The target is dihydroxy-acid dehydratase from Paracoccaceae: MISKLLLAAGIFALAGCQTHLFENTQPAGAPGARVSLPSGITIGAPKGYCRDGRSGRRGGVVFASCVRLRGSDAFDPTYAHLLTGAAAGAKSNLQVVAGFVRKDAGKGWLAASGKADDVSIHAVKRRRNALYVELTDRSRPGYLGARGWKAFVNVADQLVVLGVYSGLGPSVSGIDGEELLRAFAQATLAAENPEK

The starting design is a 90-residue minibinder: MAKGFSKEEVREIAREVRKAAKEAEDPLEAAKEALMEEVRRKSKLDPKEALARLLISAMWRAYRAEDDEERKALEELHKTSSEALEELSS

Modelled complex:
């Protein structure tokens, strides 16, 4: 038992250091990538999005256009989108989460800086299996547009936070950030129930 | 035919935009003027499409940049390009 755990730990360390970005890359139009988080939850990306293995984010995953990750210079507005996923804790009542994100503690949690004053909430919408939040984070990386979209989704016994960011506005990209986030949430829920 | 901006072209545009803003009385307007001059010189595309391609390239290069000064220059380029594109689209 101890030796199996030591071997598994060593293998994971080596595999983590040698994760091949392009081995997880899928062609445009294929089913989206699926990534298992250390918490045991699988995050699923919508079609055309692949894991960016260079992100290095702790406890999370970043997805980006598969075509762009392969180095294509072709113009496609979807190349401006970054999708993020992370475990956010135990399964939670989404109505309670809706109240939380409107308060300073919740805004601080949402802010990249940790500072509530950097976040403006524009909309909070409850849908069947997810809570959607449209916000501006003034502490966001400067290469992203002013608006961002977050979803809180209960997946099995965990709360998952999904995000969509863009370097282009929706009038230019033709893609509504909330619509893409809904597809992302659906793909993640489907990853936990693959038979159906 | 129509292609995106090379890594070197993006760096050159970012430098010219930053240089123009540094000495100007109105830094943002000077940056936008320099940007549009560089875009027209380096691309045959319609200005809106050229700016959209530049925004995507600047975003990606800033996202992956390991050098803080390079990242900041690319973020400044992205901001200037976004504002210029918004003006052309309004």
């Amino acid at each position: 038992m101890i030796s199996k755990l030591l071997l598994a730990a060593g293998i994971f360390a080596l595999a983590g250091c040698q994760t091949h970005l392009f081995e997880n890359t899928q062609p445009a139009g294929a089913p989206g990538a699926r990534v298992s988080l250390p918490s045991g939850i699988t995050i699923g990306a919508p079609k055309g999005y692949c894991r960016d293995g260079r992100s290095g984010r702790r406890g999370g995953v970043v997805f980006a256009s598969c075509v762009r990750l392969r180095g294509s210079d072709a113009f496609d507005p979807t190349y401006a989108h970054l999708l993020t996923g992370a475990a956010a804790g135990a399964k939670s009542n989404l109505q309670v989460v809706a109240g939380f994100v409107r308060k300073d503690a919740g805004k601080g949690w949402l802010a990249a800086s940790g500072k509530a004053d950097d976040v403006s909430i524009h909309a909070v919408k409850r849908r069947r299996n997810a809570l959607y939040v449209e916000l501006t984070d003034r502490s966001r990386p400067g290469y992203l547009g002013a608006r961002g979209w977050k979803a809180f989704v209960n997946v099995a016994d965990q709360l998952v936070v999904l995000g969509v960011y863009s370097g282009l506005g929706p009038s230019v990209s033709g893609i509504d950030g909330e619509e893409l986030l809904r597809a992302f949430a659906q793909a993640t829920l489907a990853a936990e129930n693959p038979e159906k | 035919m129509a292609k995106g901006f090379s890594k070197e072209e993006v760096r050159e545009i970012a430098r010219e935009v930053r240089k123009a803003a540094k000495e100007a009385e109105d830094p943002l307007e000077a940056a936008k003027e320099a940007l549009m001059e560089e875009v027209r010189r380096k691309s045959k595309l319609d200005p809106k499409e050229a700016l959209a391609r530049l925004l995507i390239s600047a975003m990606w290069r800033a996202y992956r940049a390991e050098d803080d000064e390079e990242r900041k220059a690319l973020e400044e380029l992205h901001k200037t390009s976004s504002e210029a594109l918004e003006e052309l689209s309004s």

The site is mostly loops, with nonpolar surface at target F75, L82, Y143 and L168 and charges at target D52, R54 and R68. The binder meets it with helices 3 and 4. All structures and rankings here are computed predictions, not laboratory measurements. Each mutant is built on and compared with the running best, initially the starting design.

What does M59Q do in helix 3?

The mutant ranks lower. Methionine lies against target A80, L82, Y143 and G167, whereas glutamine keeps only Y143, and binder H78 loses its hydrogen bond to that residue's backbone. A polar amide probably suits this largely nonpolar patch poorly.

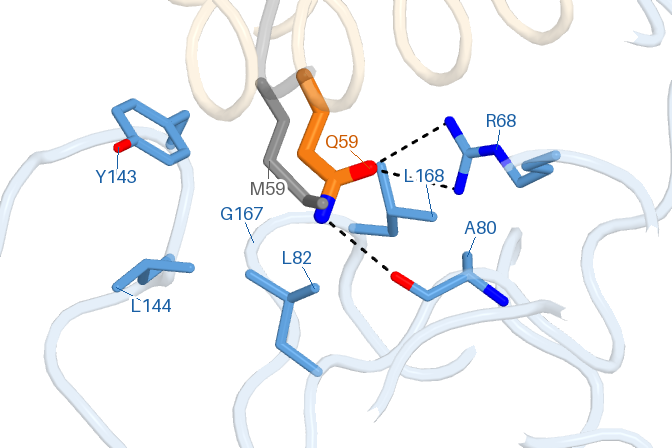
M59Q is shown with the old side chain gray, the new one orange and target residues, including A80, L82 and Y143, blue. Here and below, any dashes link polar atoms that lie close in one sampled model; the discussion ignores those that don't recur across predictions.

How do L28A, A30G, K42F and M59F fare together?

The ranking is about level, so none is kept. The first three lie in helix 2, without lasting target contact. Phenylalanine retains methionine's partners and adds target L144, suggesting that the patch has room for a ring.

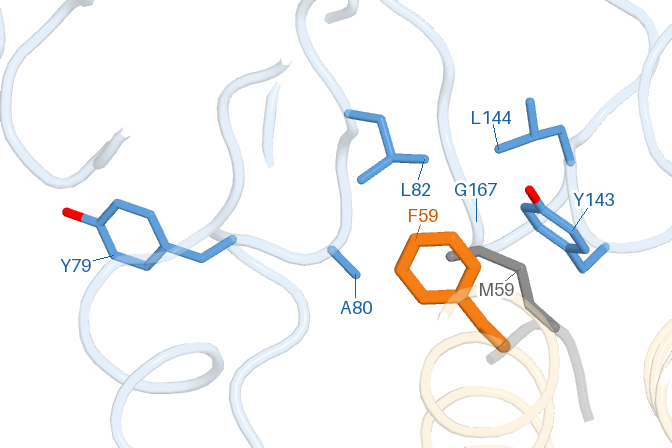
M59F is shown with target A80, L82, Y143 and L144.

What follows from A62Y in helix 3?

It ranks far lower. Alanine rests against target Y143, but with tyrosine the binder cannot be placed reliably. The space may be too tight for so large a side chain.

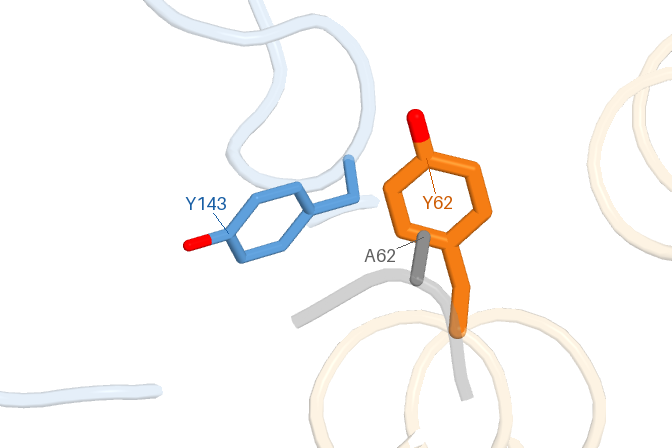
A62Y appears beside target Y143.

Where does a mutant with Y63N, R64F, E75L and H78L rank?

Far lower, with no dependable binding arrangement. Binder Y63 and R64 had made a hydrogen bond and a salt bridge to target D52. In helix 4, E75 touched target G142 and Y143, and H78 hydrogen-bonded to the backbone of target Y143 and G167. Replacing so many polar partners plausibly hurts, though no single mutation can be blamed.

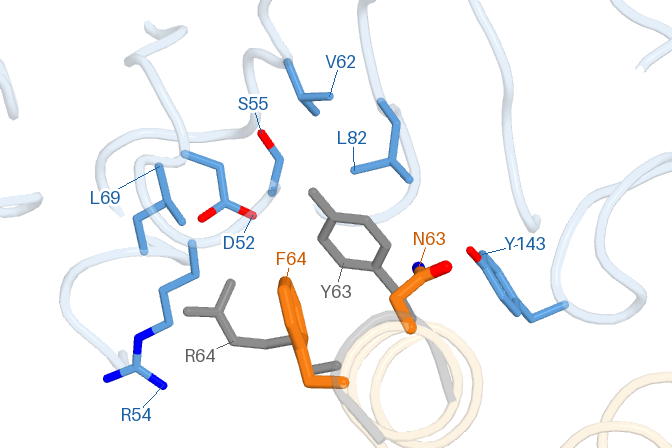
Y63N and R64F are overlaid on the earlier design's pose, near target D52, R54 and Y143.

What is the effect of L85R in helix 4?

This mutant ranks far lower. Leucine touches target V172, while arginine leaves the binder's placement uncertain. A long, charged side chain is probably a poor partner for that valine.

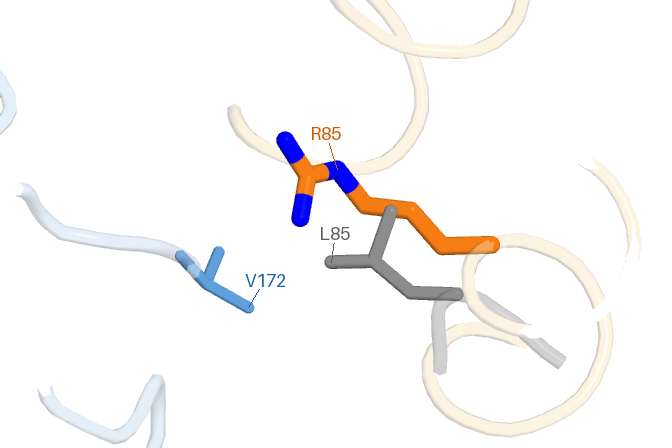
L85R is drawn with target V172.

How about M59L, W60Y, Y63N and H78L?

Together they rank far lower, and no convincing complex emerges. All four original residues touch the target, with binder W60 lying against target A64, R68 and L69. Y63N and H78L have now appeared in two low-ranking combinations, which casts suspicion on them without isolating either.

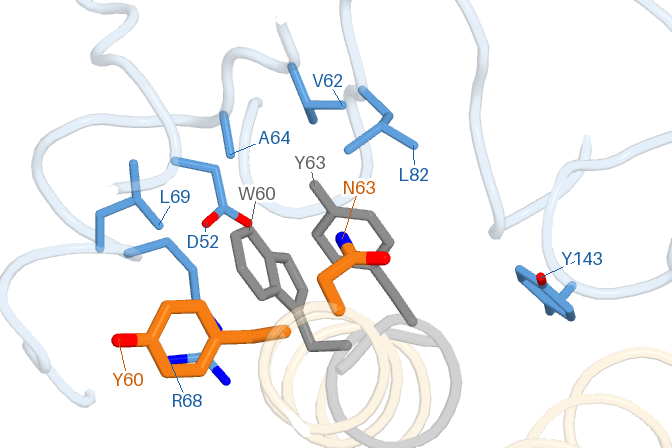
W60Y and Y63N appear with target D52, A64, R68 and L69.

What happens with I56D in helix 3?

The mutant ranks far higher and becomes the running best. Isoleucine touched target F75, Y79 and L168. Aspartate keeps F75 and L168 and forms a salt bridge with target R68. Nearby, binder W60 gains target L82 and binder Y63 gains target V62. The position seems to reward a side chain that adds polar bonding to its packing.

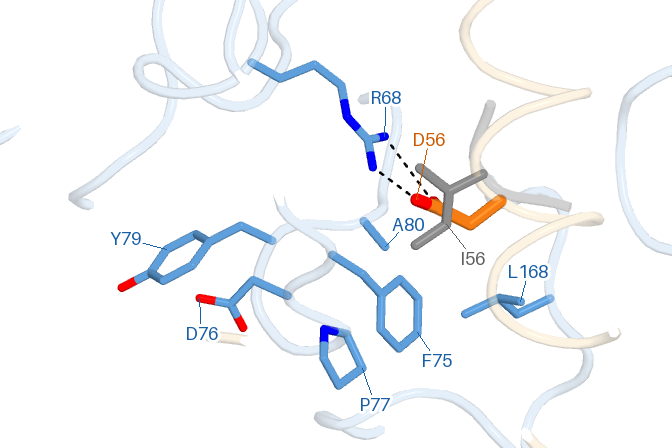
I56D is shown among target R68, F75, Y79 and L168.

How does Y63K compare?

It ranks lower. Lysine trades the hydrogen bond to target D52 for a salt bridge and still reaches target L82 and Y143, but loses target V62 and a backbone hydrogen bond to target R54. The binder's N-terminus also loses contacts. Charge pairing apparently cannot replace the ring's fit.

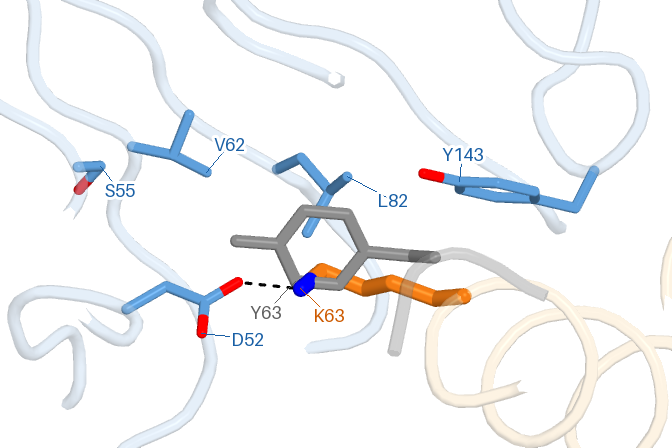
Y63K is drawn with target D52, V62, L82 and Y143.

What comes of combining M59F, R61Q, H78Y and S81V?

This combination ranks higher, and all four join I56D in the running best. Binder F59 adds target A80 and L144 to methionine's contacts. Binder Y78 keeps histidine's packing and its hydrogen bond to the backbone of target G167, while exchanging bonds to target G142 and Y143 for one to G145. R61Q gives up a salt bridge with target D73, and binder position 81 has no lasting contact either way. The larger rings may fit the target loop more fully, but the credit cannot be divided.

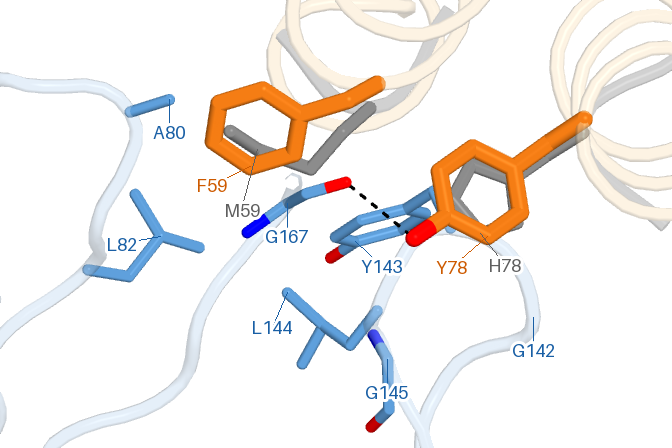
H78Y and M59F appear with target L82, Y143, L144, G145 and G167.

How does the design respond to K7G, L55M, A62L and R71V?

It ranks far lower. K7G removes a salt bridge from helix 1 to target D73, and R71V ends a glancing contact with target Y143. Binder M55 and L62 still meet target L168 and Y143, respectively, but the binder moves and its R64 loses the salt bridge to target D52. Crowding at position 62 would echo A62Y, though any of the four could contribute.

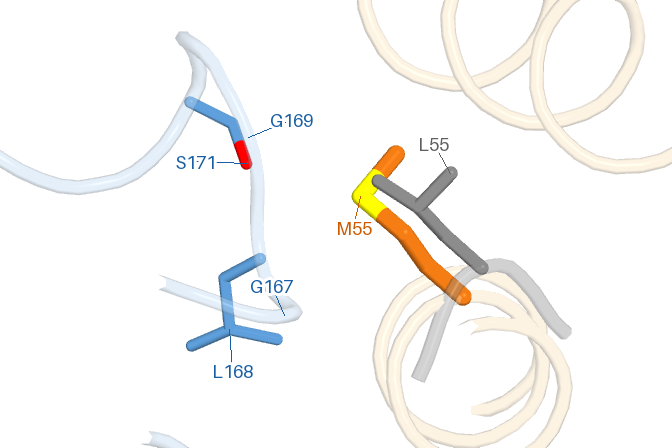
L55M is shown near target G167, L168 and G169.

What does R64Y do in helix 3?

The result ranks far lower. Tyrosine replaces the salt bridge to target D52 with a hydrogen bond and still touches target R54. The binder settles differently, its F59 losing target A80 and its W60 losing target L69. A rigid ring may be hard to accommodate here.

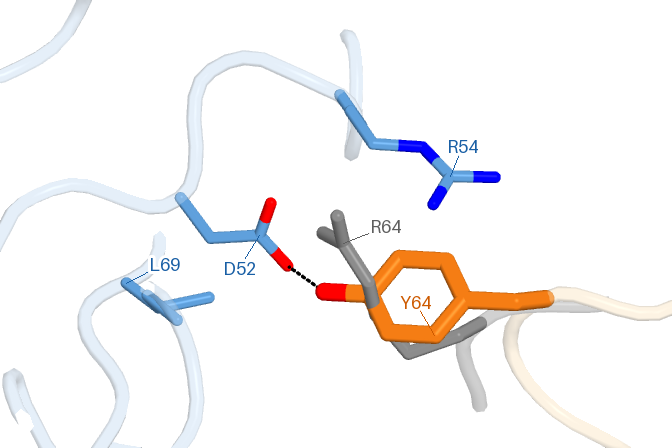
R64Y is drawn with target D52, R54 and L69.

Where do R53K, D56T, E66I and E75H leave the design?

They leave it ranked far lower, without a trustworthy placement. Binder R53 had rested on target F75, and binder E75 on target G142 and Y143, while loop residue E66 had no lasting contact. D56T removes the charge that paired with target R68, but that is only one possible cause.

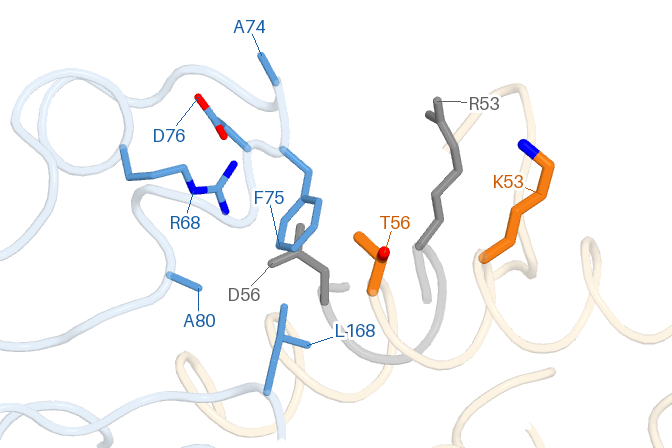
D56T and R53K appear with target R68, F75 and L168.

And D56Y by itself?

The ranking is roughly unchanged, so D56 stays. Tyrosine gives up the salt bridge with target R68 but hydrogen-bonds to the backbone of target A74 and D76, and spreads across target F75, D76, P77, A80 and L168. The salt bridge thus appears replaceable by other polar bonds and broader packing.

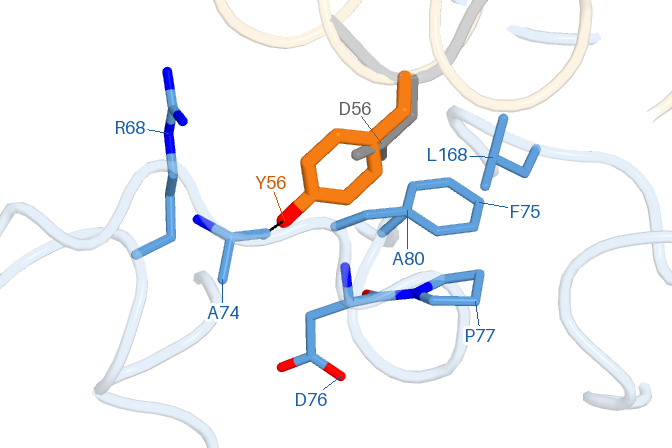
D56Y is shown among target R68, A74, F75 and D76.

How do A52I, F59T, W60M and R64W perform as a set?

The set ranks far lower. Binder I52 sits more firmly on target F75 and V172, but T59 keeps only target Y143, and M60 loses target A64 and L69 while gaining L82. Binder W64 hydrogen-bonds to target D52, and the whole binder is displaced. Reduced packing at 59 and a ring at 64 recall M59Q and R64Y, so both are plausible contributors.

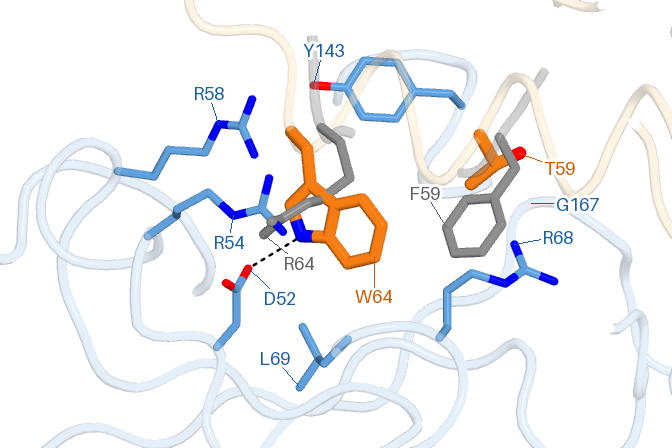
R64W and F59T are drawn with target D52, R54, R68 and Y143.

What about R53K, L55R, R64A and E75L?

This mutant ranks far lower, and its position on the target is unresolved. L55R puts a charge where leucine met target L168, R64A removes the partner of target D52, and the other two alter residues that touched target F75 and Y143. Their separate effects are unknown.

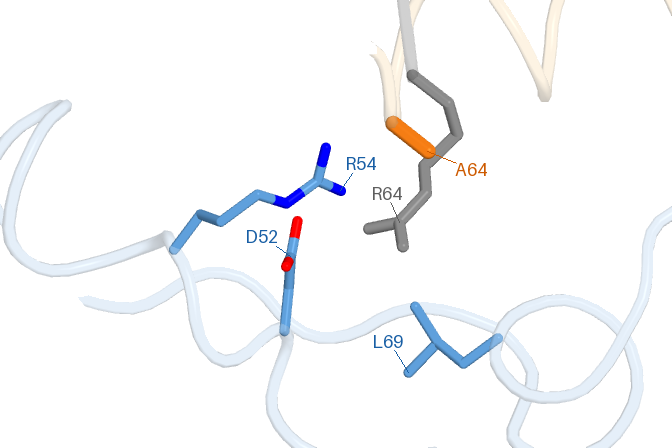
R64A appears near target D52, R54 and L69.

How does R64L fare?

It ranks about even with the running best and is not kept. Leucine loses the salt bridge to target D52 and only grazes target R54. Arginine's attraction to D52 may be offset by repulsion from R54. This suggests that R64Y suffered more from its ring than from the missing charge.

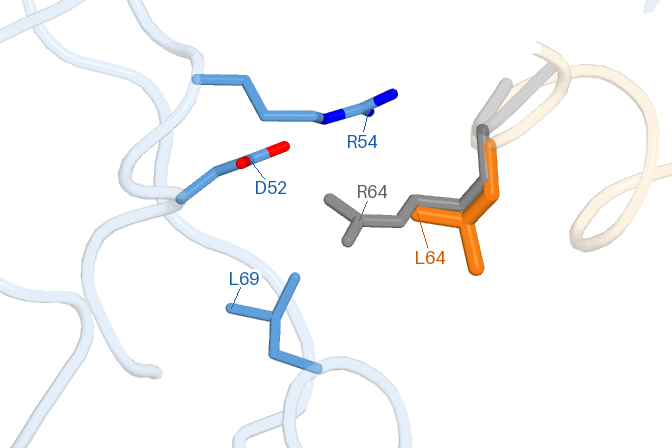
R64L is shown with target D52, R54 and L69.

The overall best carries I56D, M59F, R61Q, H78Y and S81V, ranks far higher than the start and has a confidently predicted interface: MAKGFSKEEVREIAREVRKAAKEAEDPLEAAKEALMEEVRRKSKLDPKEALARLLDSAFWQAYRAEDDEERKALEELYKTVSEALEELSS

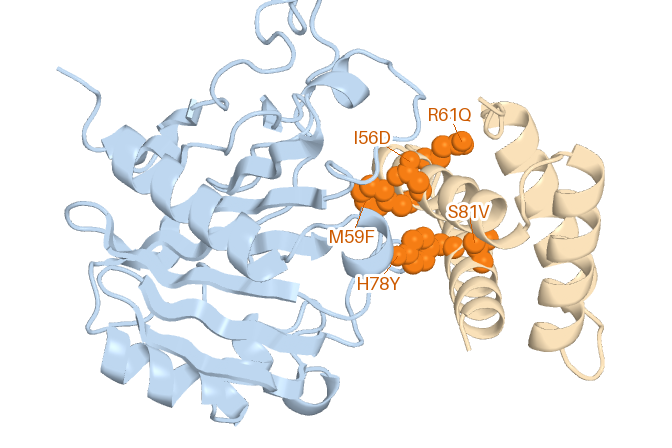
The whole final complex shows the target pale blue and the binder pale orange, with side chains that differ from the start as orange spheres.

For this target, the predictions favor a large nonpolar side chain at binder position 59, against target L82 and Y143, with W60 alongside. Position 56 does best combining packing with polar bonds, through aspartate to target R68 or tyrosine to the target backbone. Tyrosine at 63 both packs and bonds to target D52, while a hydrogen-bonding ring at 78, tyrosine in the best design, engages the backbone of the target loops.

The predictions also favor keeping binder position 62 small and 85 nonpolar, while 64 accepts arginine or leucine. They argue against polar residues at 59, lysine at 63, arginine at 85 and bulky rings at 62 or 64.